Biochemist: This site on the target, an LptE family protein from Sphingobacteriaceae, is mostly helical, and it mixes acidic and basic side chains with a few greasy ones. A binder has to answer the charges without giving up nonpolar contact. Our starting point is a nanobody. Here are the two chains, each numbered sequentially from its first residue rather than by an antibody scheme.

Target sequence: MKKIVYLIAFTLFAHSLSGCYSFTGTSIPLSVKTYSVQFFENRAPLVDPTLSQKFTESLKDRISRQSPLALTKGFGDVNFEGTITGYRVEPVAFSSTGETGSAEQNRLTITVQVKCTNTKDEKQSFEQSFSQFENFSKTQNLSGVFQIELNQLIIDKLTTDIYNRAFSNW

Starting nanobody: EVQLVESGGGLVQTGGSLRLSCTASGSISSFVTIGWYRQVPGTQYELVAGIIHLQPPAYEDSVKGRFTISRDNAKNTLYLQMNSLKPEDTGMYYCAGYRFGSDSRSWGQGTQVTVSS

Predicted structure:
Amino acid sequence: MKKIVYLIAFTLFAHSLSGCYSFTGTSIPLSVKTYSVQFFENRAPLVDPTLSQKFTESLKDRISRQSPLALTKGFGDVNFEGTITGYRVEPVAFSSTGETGSAEQNRLTITVQVKCTNTKDEKQSFEQSFSQFENFSKTQNLSGVFQIELNQLIIDKLTTDIYNRAFSNW
Amino acid sequence: EVQLVESGGGLVQTGGSLRLSCTASGSISSFVTIGWYRQVPGTQYELVAGIIHLQPPAYEDSVKGRFTISRDNAKNTLYLQMNSLKPEDTGMYYCAGYRFGSDSRSWGQGTQVTVSS
Repeated sequence: MKKIVYLIAFTLFAHSLSGCYSFTGTSIPLSVKTYSVQFFENRAPLVDPTLSQKFTESLKDRISRQSPLALTKGFGDVNFEGTITGYRVEPVAFSSTGETGSAEQNRLTITVQVKCTNTKDEKQSFEQSFSQFENFSKTQNLSGVFQIELNQLIIDKLTTDIYNRAFSNW
Repeated sequence: EVQLVESGGGLVQTGGSLRLSCTASGSISSFVTIGWYRQVPGTQYELVAGIIHLQPPAYEDSVKGRFTISRDNAKNTLYLQMNSLKPEDTGMYYCAGYRFGSDSRSWGQGTQVTVSS
């Protein structure tokens, strides 16, 4: 008799706690508790061999920092998978003036293809390409510590875009 | 809007050591990248050592093995331990980095390092 009452009281208390999540996480339904990120293979030519690992870990970090979702190794309530499909350096095509600096840039662009499966709300699932870039001085070689820094800045932008696409339009 | 303040520069003999400090007005762990740049007047800034999010510290070849970058998150301070200093290490040293979500690098005012023969 007492054990049943405690079990019922605990169950009712747990239902009340579910309401707290709706107040703190207005964009993410309470039914979505876990996420997973599969390894993003790199299919782009001429790239840093660590780019796949850096991108994959950065996406996990973004989701963990900005959401209450727990990482799982399997297939979470929301699953991310995809590939890095582009890594290109192109000159910034034009300075229209004699203005110093504007004609002296290159652009590094990183492109990823992302499939996001939301098992709790299929309308939030997507398959989409994301691109982001950073401009840098034409006199600066894209190598060494500078390249590592620039890659991470672009990855930060990409993971922001992916996060917003997955979680901001509820 | 995060301020970075460098200290620890000075005059030192070849083979000597210095430790630079950079104190942030906000959380130093909020940076995607943060590191030490150096400049000889009339030249471009050179990224000497950096801490990059989720990666081991990175160094330019000319300082690798001699310089060590580290941070203390509790003190919001970035350090550069410079050993076996050479005259070519002379320059103005700046603490600079990018915060998560920012499109612009935050810069300190710099601290002078002079290595005498």

How does the nanobody meet that surface?

Structural biologist: Bear in mind that the structures and the binding changes alike come from a structure prediction model, and nothing here has been measured in the lab. In the modelled complex, binder Arg105 forms a salt bridge with target Glu149, and binder Thr33 hydrogen-bonds to the same glutamate. Binder Val32 and Tyr98 rest against target Leu153, while binder Ile52 covers Ile148. Binder Leu54 lies against Glu57 and Ser58, Gln55 hydrogen-bonds to Lys54 and Gln152, and Phe100 sits against Arg65.

Biochemist: Take leucine 54 to isoleucine together with arginine 105 to aspartate. Is binding to the target diminished in this variant?

Structural biologist: Yes, it is predicted to be diminished, so the starting nanobody remains the working design. Leu54 touched target Glu57 and Ser58, and Arg105 paired with Glu149. The model gives no reliable pose for the variant, so its new contacts can't be read. An aspartate near Glu149 would set two negative charges against each other, which probably hurts, though the isoleucine may contribute.

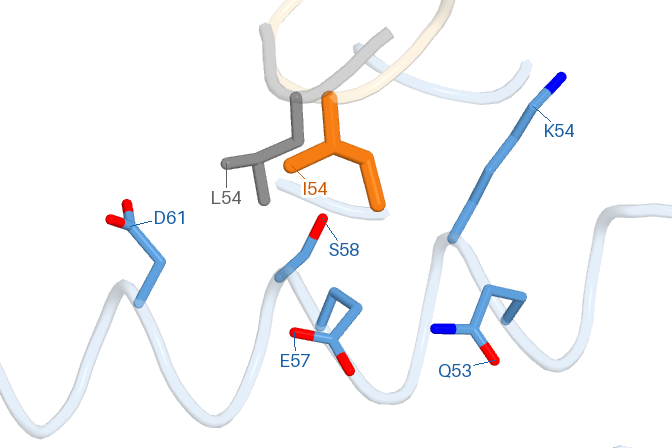
Leucine 54 to isoleucine in close-up, with the old side chain in gray, the new one in orange and target residues Glu57, Ser58 and Asp61 among those in blue. The close-ups each come from a single predicted structure, whose polar contacts are dashed; the discussion ignores those that don't recur across predictions.

Biochemist: Next, threonine 33 to aspartate with arginine 105 to lysine. Tighter or looser binding?

Structural biologist: Looser, by prediction, and the working design stands. Thr33 and Arg105 both served target Glu149. Lysine keeps the positive charge, but Asp33 would bring a negative one towards that glutamate, a likely source of repulsion. The variant's pose is too uncertain to show which mutation costs more.

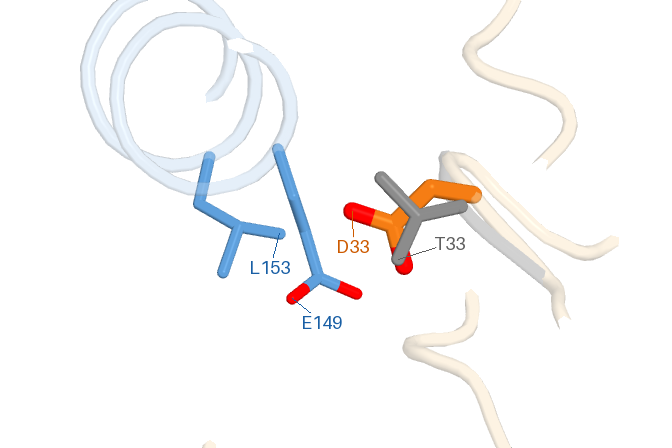
Threonine 33 to aspartate, shown with target residues Glu149 and Leu153.

Biochemist: Now tyrosine 98 to aspartate plus arginine 105 to alanine. Rank the variant against the working design: which binds more strongly?

Structural biologist: The working design is predicted to bind more strongly, and it is kept. Tyr98 lay against target Leu153, where a charged aspartate is a poor match for a nonpolar side chain. Alanine at 105 also removes the partner of Glu149. Either change could account for the loss, and the model offers no dependable pose to separate them.

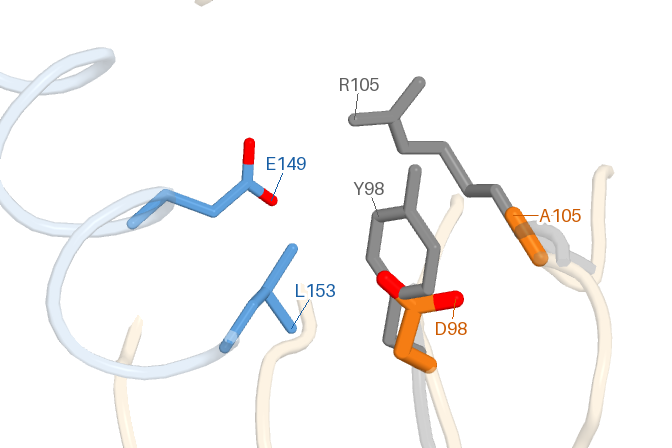
Tyrosine 98 to aspartate and arginine 105 to alanine, shown with target residues Glu149 and Leu153.

Biochemist: Threonine 33 to glutamine with leucine 54 to arginine. What's the likely effect?

Structural biologist: Likely a loss in binding, so neither mutation is carried forward. On paper this is surprising: glutamine can still hydrogen-bond to target Glu149, and Arg54 would sit near the acidic Glu57. Without a trustworthy pose, the contacts don't explain the result.

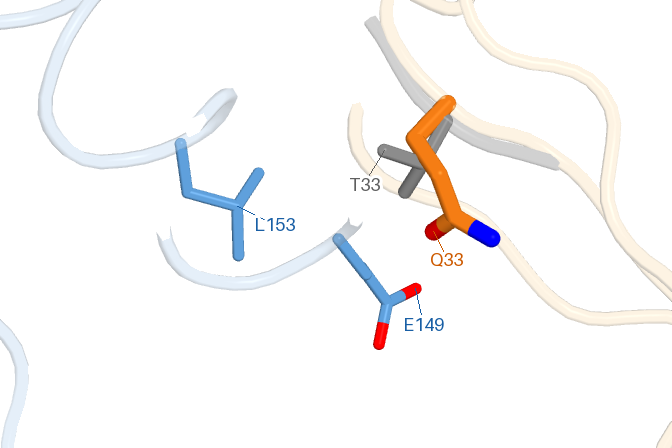
Threonine 33 to glutamine, shown with target residues Glu149 and Leu153.

Biochemist: Valine 32 to glutamine with arginine 105 to glycine. Does the variant still hold onto the target as well as before?

Structural biologist: No, it is predicted to hold on less well, and the working design is unchanged. Val32 touched target Gln152, Leu153 and Asp156. Glutamine is more polar and suits Leu153 less, while glycine leaves Glu149 without its salt bridge. The lost charge is a plausible main cause, but the pair can't be split.

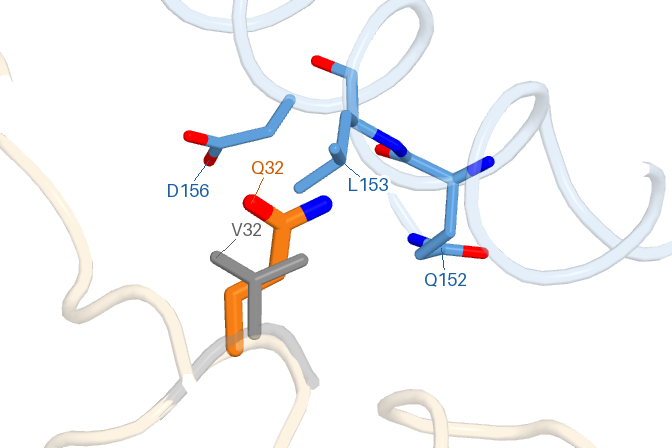
Valine 32 to glutamine, shown with target residues Gln152, Leu153 and Asp156.

Biochemist: A single mutation this time, phenylalanine 100 to isoleucine. Is predicted binding diminished?

Structural biologist: Yes, diminished, and Phe100 stays. Its ring rested against target Arg65. Isoleucine is nonpolar too but has no aromatic face to offer a cation, which may be what matters. The variant's own contacts are too uncertain to confirm that.

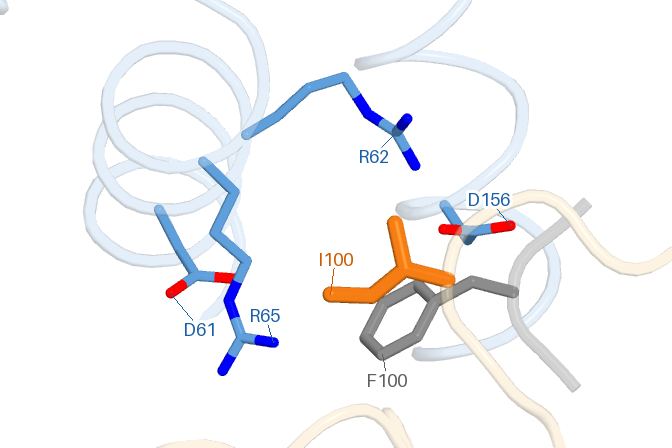
Phenylalanine 100 to isoleucine, shown with target residues Asp61, Arg62, Arg65 and Asp156.

Biochemist: Tyrosine 98 to arginine, alone. Tighter or looser?

Structural biologist: Tighter, and by a large predicted margin, so this variant becomes the working design. Arg98 still lies against target Leu153, as the tyrosine did, and adds a salt bridge with Glu134. It also comes near Lys157, a like charge that should be unfavorable. The gain suggests that the new acidic partner outweighs that cost.

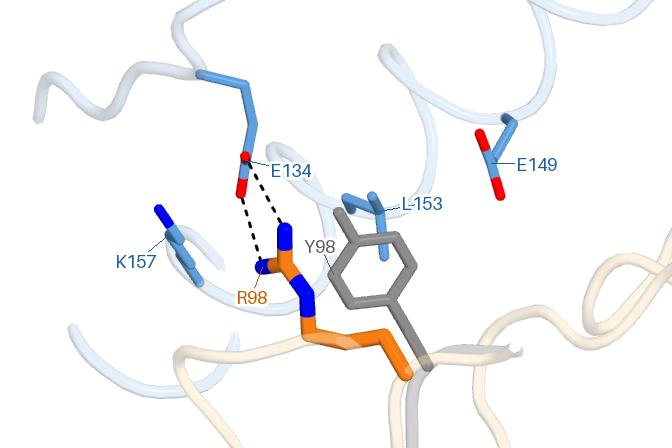
Tyrosine 98 to arginine, shown with target residues Glu134, Glu149, Leu153 and Lys157.

Biochemist: Keeping Arg98, consider threonine 33 to serine with leucine 54 to glycine. Which ranks higher, the variant or the working design?

Structural biologist: The working design, by a large predicted margin, so both mutations are dropped. Ser33 keeps the hydrogen bond to target Glu149 but loses contact with Leu153. Gly54 has no side chain, and the leucine's contacts with Glu57, Ser58 and Asp61 vanish. That lost nonpolar bulk is the likelier problem, though the pair doesn't prove it.

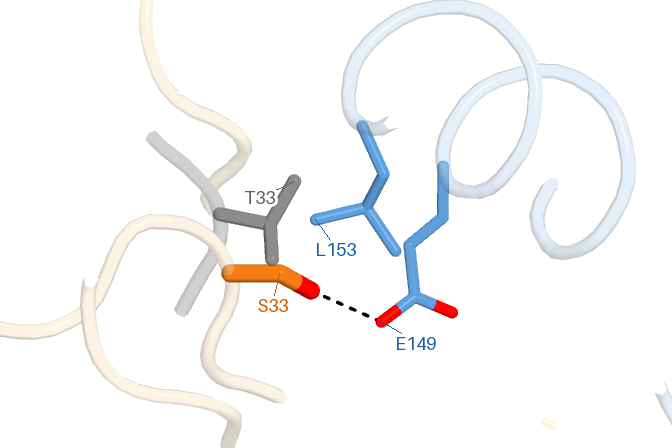
Threonine 33 to serine, shown with target residues Glu149 and Leu153.

Biochemist: Threonine 33 to serine again, now with glutamine 55 to aspartate and Leu54 intact. The likely effect?

Structural biologist: Likely a gain in binding, and both mutations join the working design. Ser33 again keeps its hydrogen bond to target Glu149. Gln55 had hydrogen bonds to Lys54 and Gln152; Asp55 exchanges them for a salt bridge with Lys54, a sensible match of opposite charges. His53 also picks up a hydrogen bond to Ser58. The pair shares the credit.

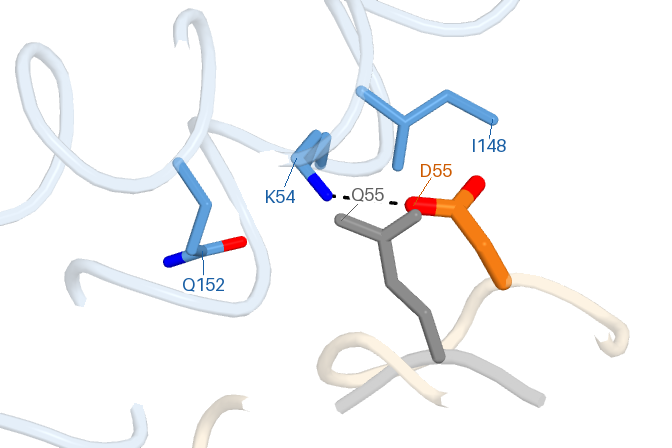
Glutamine 55 to aspartate, shown with target residues Lys54, Ile148 and Gln152.

Biochemist: Then test that position by itself: aspartate 55 to leucine. Does the variant hold on as well as before?

Structural biologist: No, less well by prediction, so Asp55 stays. Leu55 still touches target Lys54 but can't form the salt bridge, which probably explains the loss. The pose shifts as well: His53 loses Ser58, while binder Tyr37 regains a hydrogen bond to Glu149.

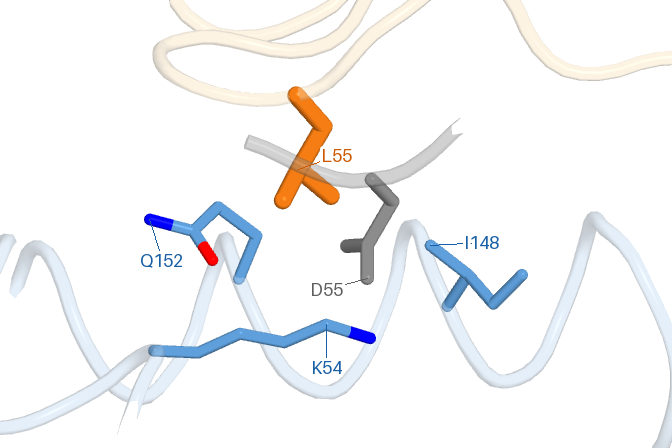
Aspartate 55 to leucine, shown with target residues Lys54, Ile148 and Gln152.

Biochemist: Arginine 105 has only changed in company so far. What about arginine 105 to valine alone? Is binding diminished?

Structural biologist: Yes, with a large predicted loss, and Arg105 is retained. Valine is uncharged and can't pair with target Glu149, the likeliest reason. The model no longer finds a dependable pose, and this time no second mutation shares the blame.

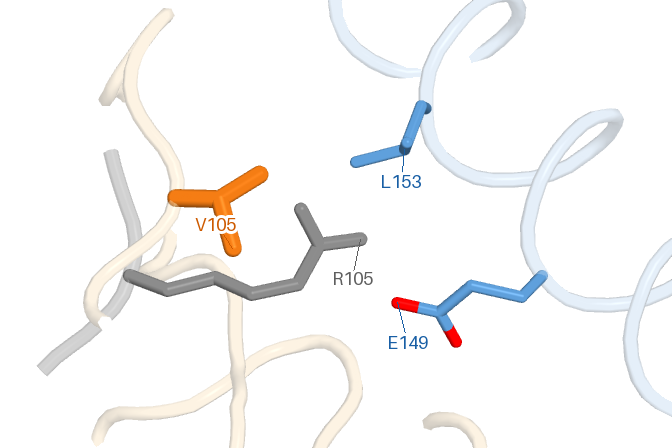
Arginine 105 to valine, shown with target residues Glu149 and Leu153.

Biochemist: Lysine at 105 would keep the charge. With tyrosine 59 to lysine alongside arginine 105 to lysine, is binding tighter or looser?

Structural biologist: Much looser, by prediction, and the working design holds. Tyr59 only grazed target Gly144 and Val145, whereas Arg105 held Glu149. Charge alone evidently doesn't rescue this variant, but the contacts can't say which lysine does the harm.

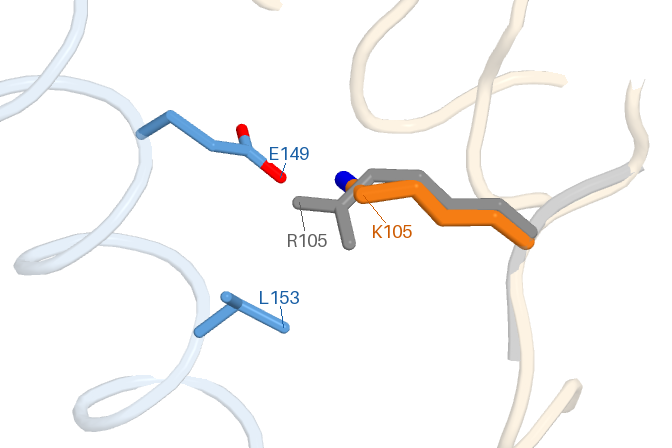
Arginine 105 to lysine, shown with target residues Glu149 and Leu153.

Biochemist: Histidine 53 to phenylalanine with phenylalanine 100 to tyrosine. How does the variant rank?

Structural biologist: It is predicted to bind more strongly than the working design, and it takes over that role. His53 had hydrogen bonds to target Ser58 and Asp61. Phe53 gives those up but lies against Glu57, Ser58, Asp61 and Gln152, so broader contact may compensate. Tyr100 keeps an aromatic ring on Arg65, though it loses Asp61 and Arg62. Neither mutation can claim the gain alone.

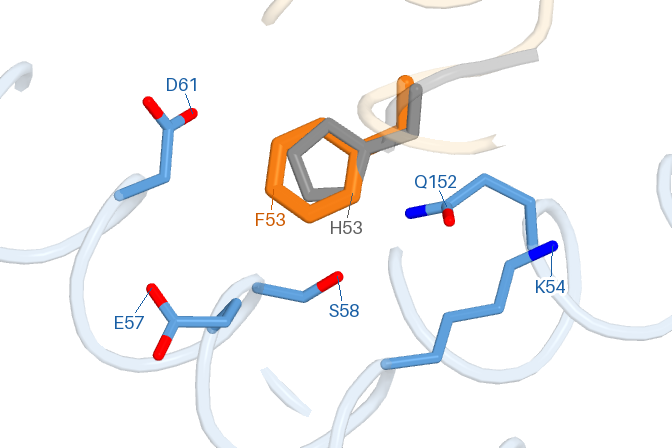
Histidine 53 to phenylalanine, shown with target residues Lys54, Glu57, Ser58, Asp61 and Gln152.

Biochemist: Isoleucine 52 to methionine with leucine 54 to phenylalanine. What is the likely effect?

Structural biologist: Likely a loss in binding, so Ile52 and Leu54 remain. Met52 touches the same target residues as before, Ile148, Glu149 and Gln152, and Phe54 even adds Gln53 and Lys54. But Arg98, which in the working design pairs with Glu149 and Asp156, loses both salt bridges. That lost charge pairing probably outweighs the added contact.

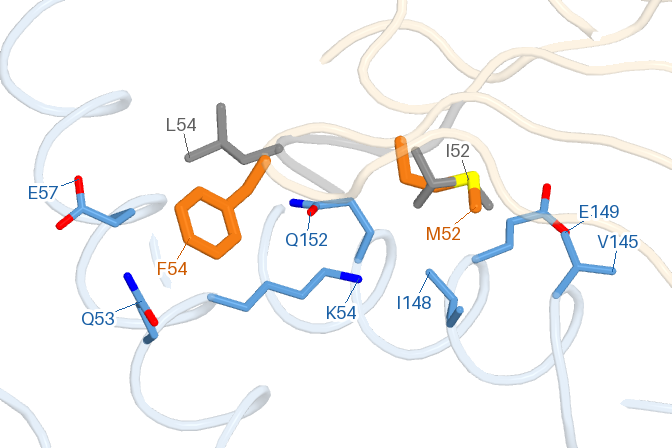
Isoleucine 52 to methionine and leucine 54 to phenylalanine, shown with target residues including Lys54, Glu57, Ile148, Glu149 and Gln152.

Biochemist: And isoleucine 52 to phenylalanine with glycine 101 to tryptophan. Does this variant hold on as well?

Structural biologist: No, far less well by prediction, and neither mutation is kept. Phe52 gains target Val145 but loses Gln152, and Trp101 reaches Arg65 and Gln66. Meanwhile Ser33 loses its hydrogen bond to Glu149, and Asp55 loses Ile148. Two bulky side chains may be disturbing their neighbors, though which one matters more is unclear.

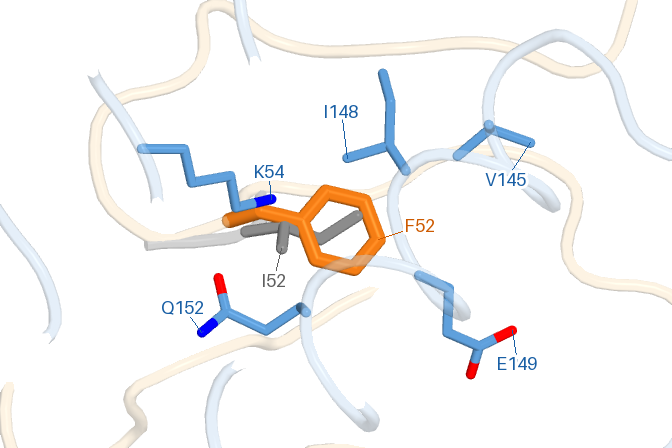
Isoleucine 52 to phenylalanine, shown with target residues Lys54, Val145, Ile148, Glu149 and Gln152.

Biochemist: So which design stands as the overall best?

Structural biologist: The one carrying Ser33, Phe53, Asp55, Arg98 and Tyr100, predicted to bind far better than the starting nanobody.

Final nanobody: EVQLVESGGGLVQTGGSLRLSCTASGSISSFVSIGWYRQVPGTQYELVAGIIFLDPPAYEDSVKGRFTISRDNAKNTLYLQMNSLKPEDTGMYYCAGRRYGSDSRSWGQGTQVTVSS

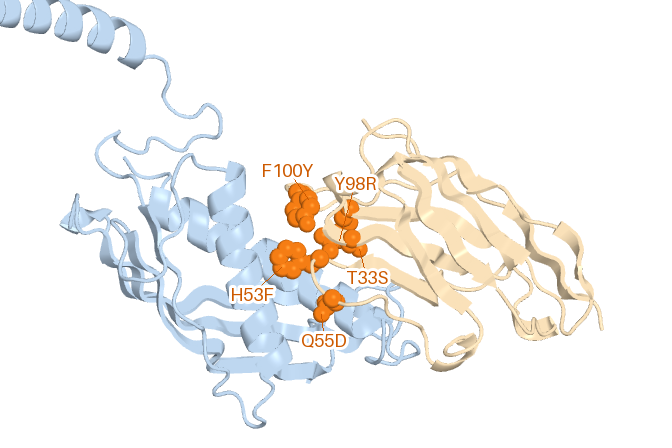
The whole final complex, with the target in pale blue, the binder in pale orange and the side chains that differ from the start as orange spheres.

Biochemist: What does this target want from a binder, then?

Structural biologist: The predictions favor matched charges around a nonpolar core. Arginine at 105 faces target Glu149, and every replacement tried there loses, though only valine was tested alone. Arginine at 98 has the clearest support: by itself it brings a large gain, near Leu153 and acidic partners. Aspartate at 55 suits Lys54, and leucine there loses.

Biochemist: And the uncharged positions?

Structural biologist: Position 33 favors a small hydroxyl side chain that can hydrogen-bond to Glu149; aspartate and glutamine both sit in losing pairs. Position 100 favors an aromatic ring by Arg65, since isoleucine loses alone. Phenylalanine at 53 looks useful but was only tried with Tyr100. Ile52 and Leu54 are best left alone, as every variant changing them loses, always with a second mutation present. Val32 probably belongs with them, on thinner evidence.

Biochemist: What should a designer avoid?

Structural biologist: Negative charge facing Glu149, loss of the arginine at 105, and extra bulk that costs the existing salt bridges and hydrogen bonds. Those are the model's preferences, and whether any of these nanobodies really binds is still unknown.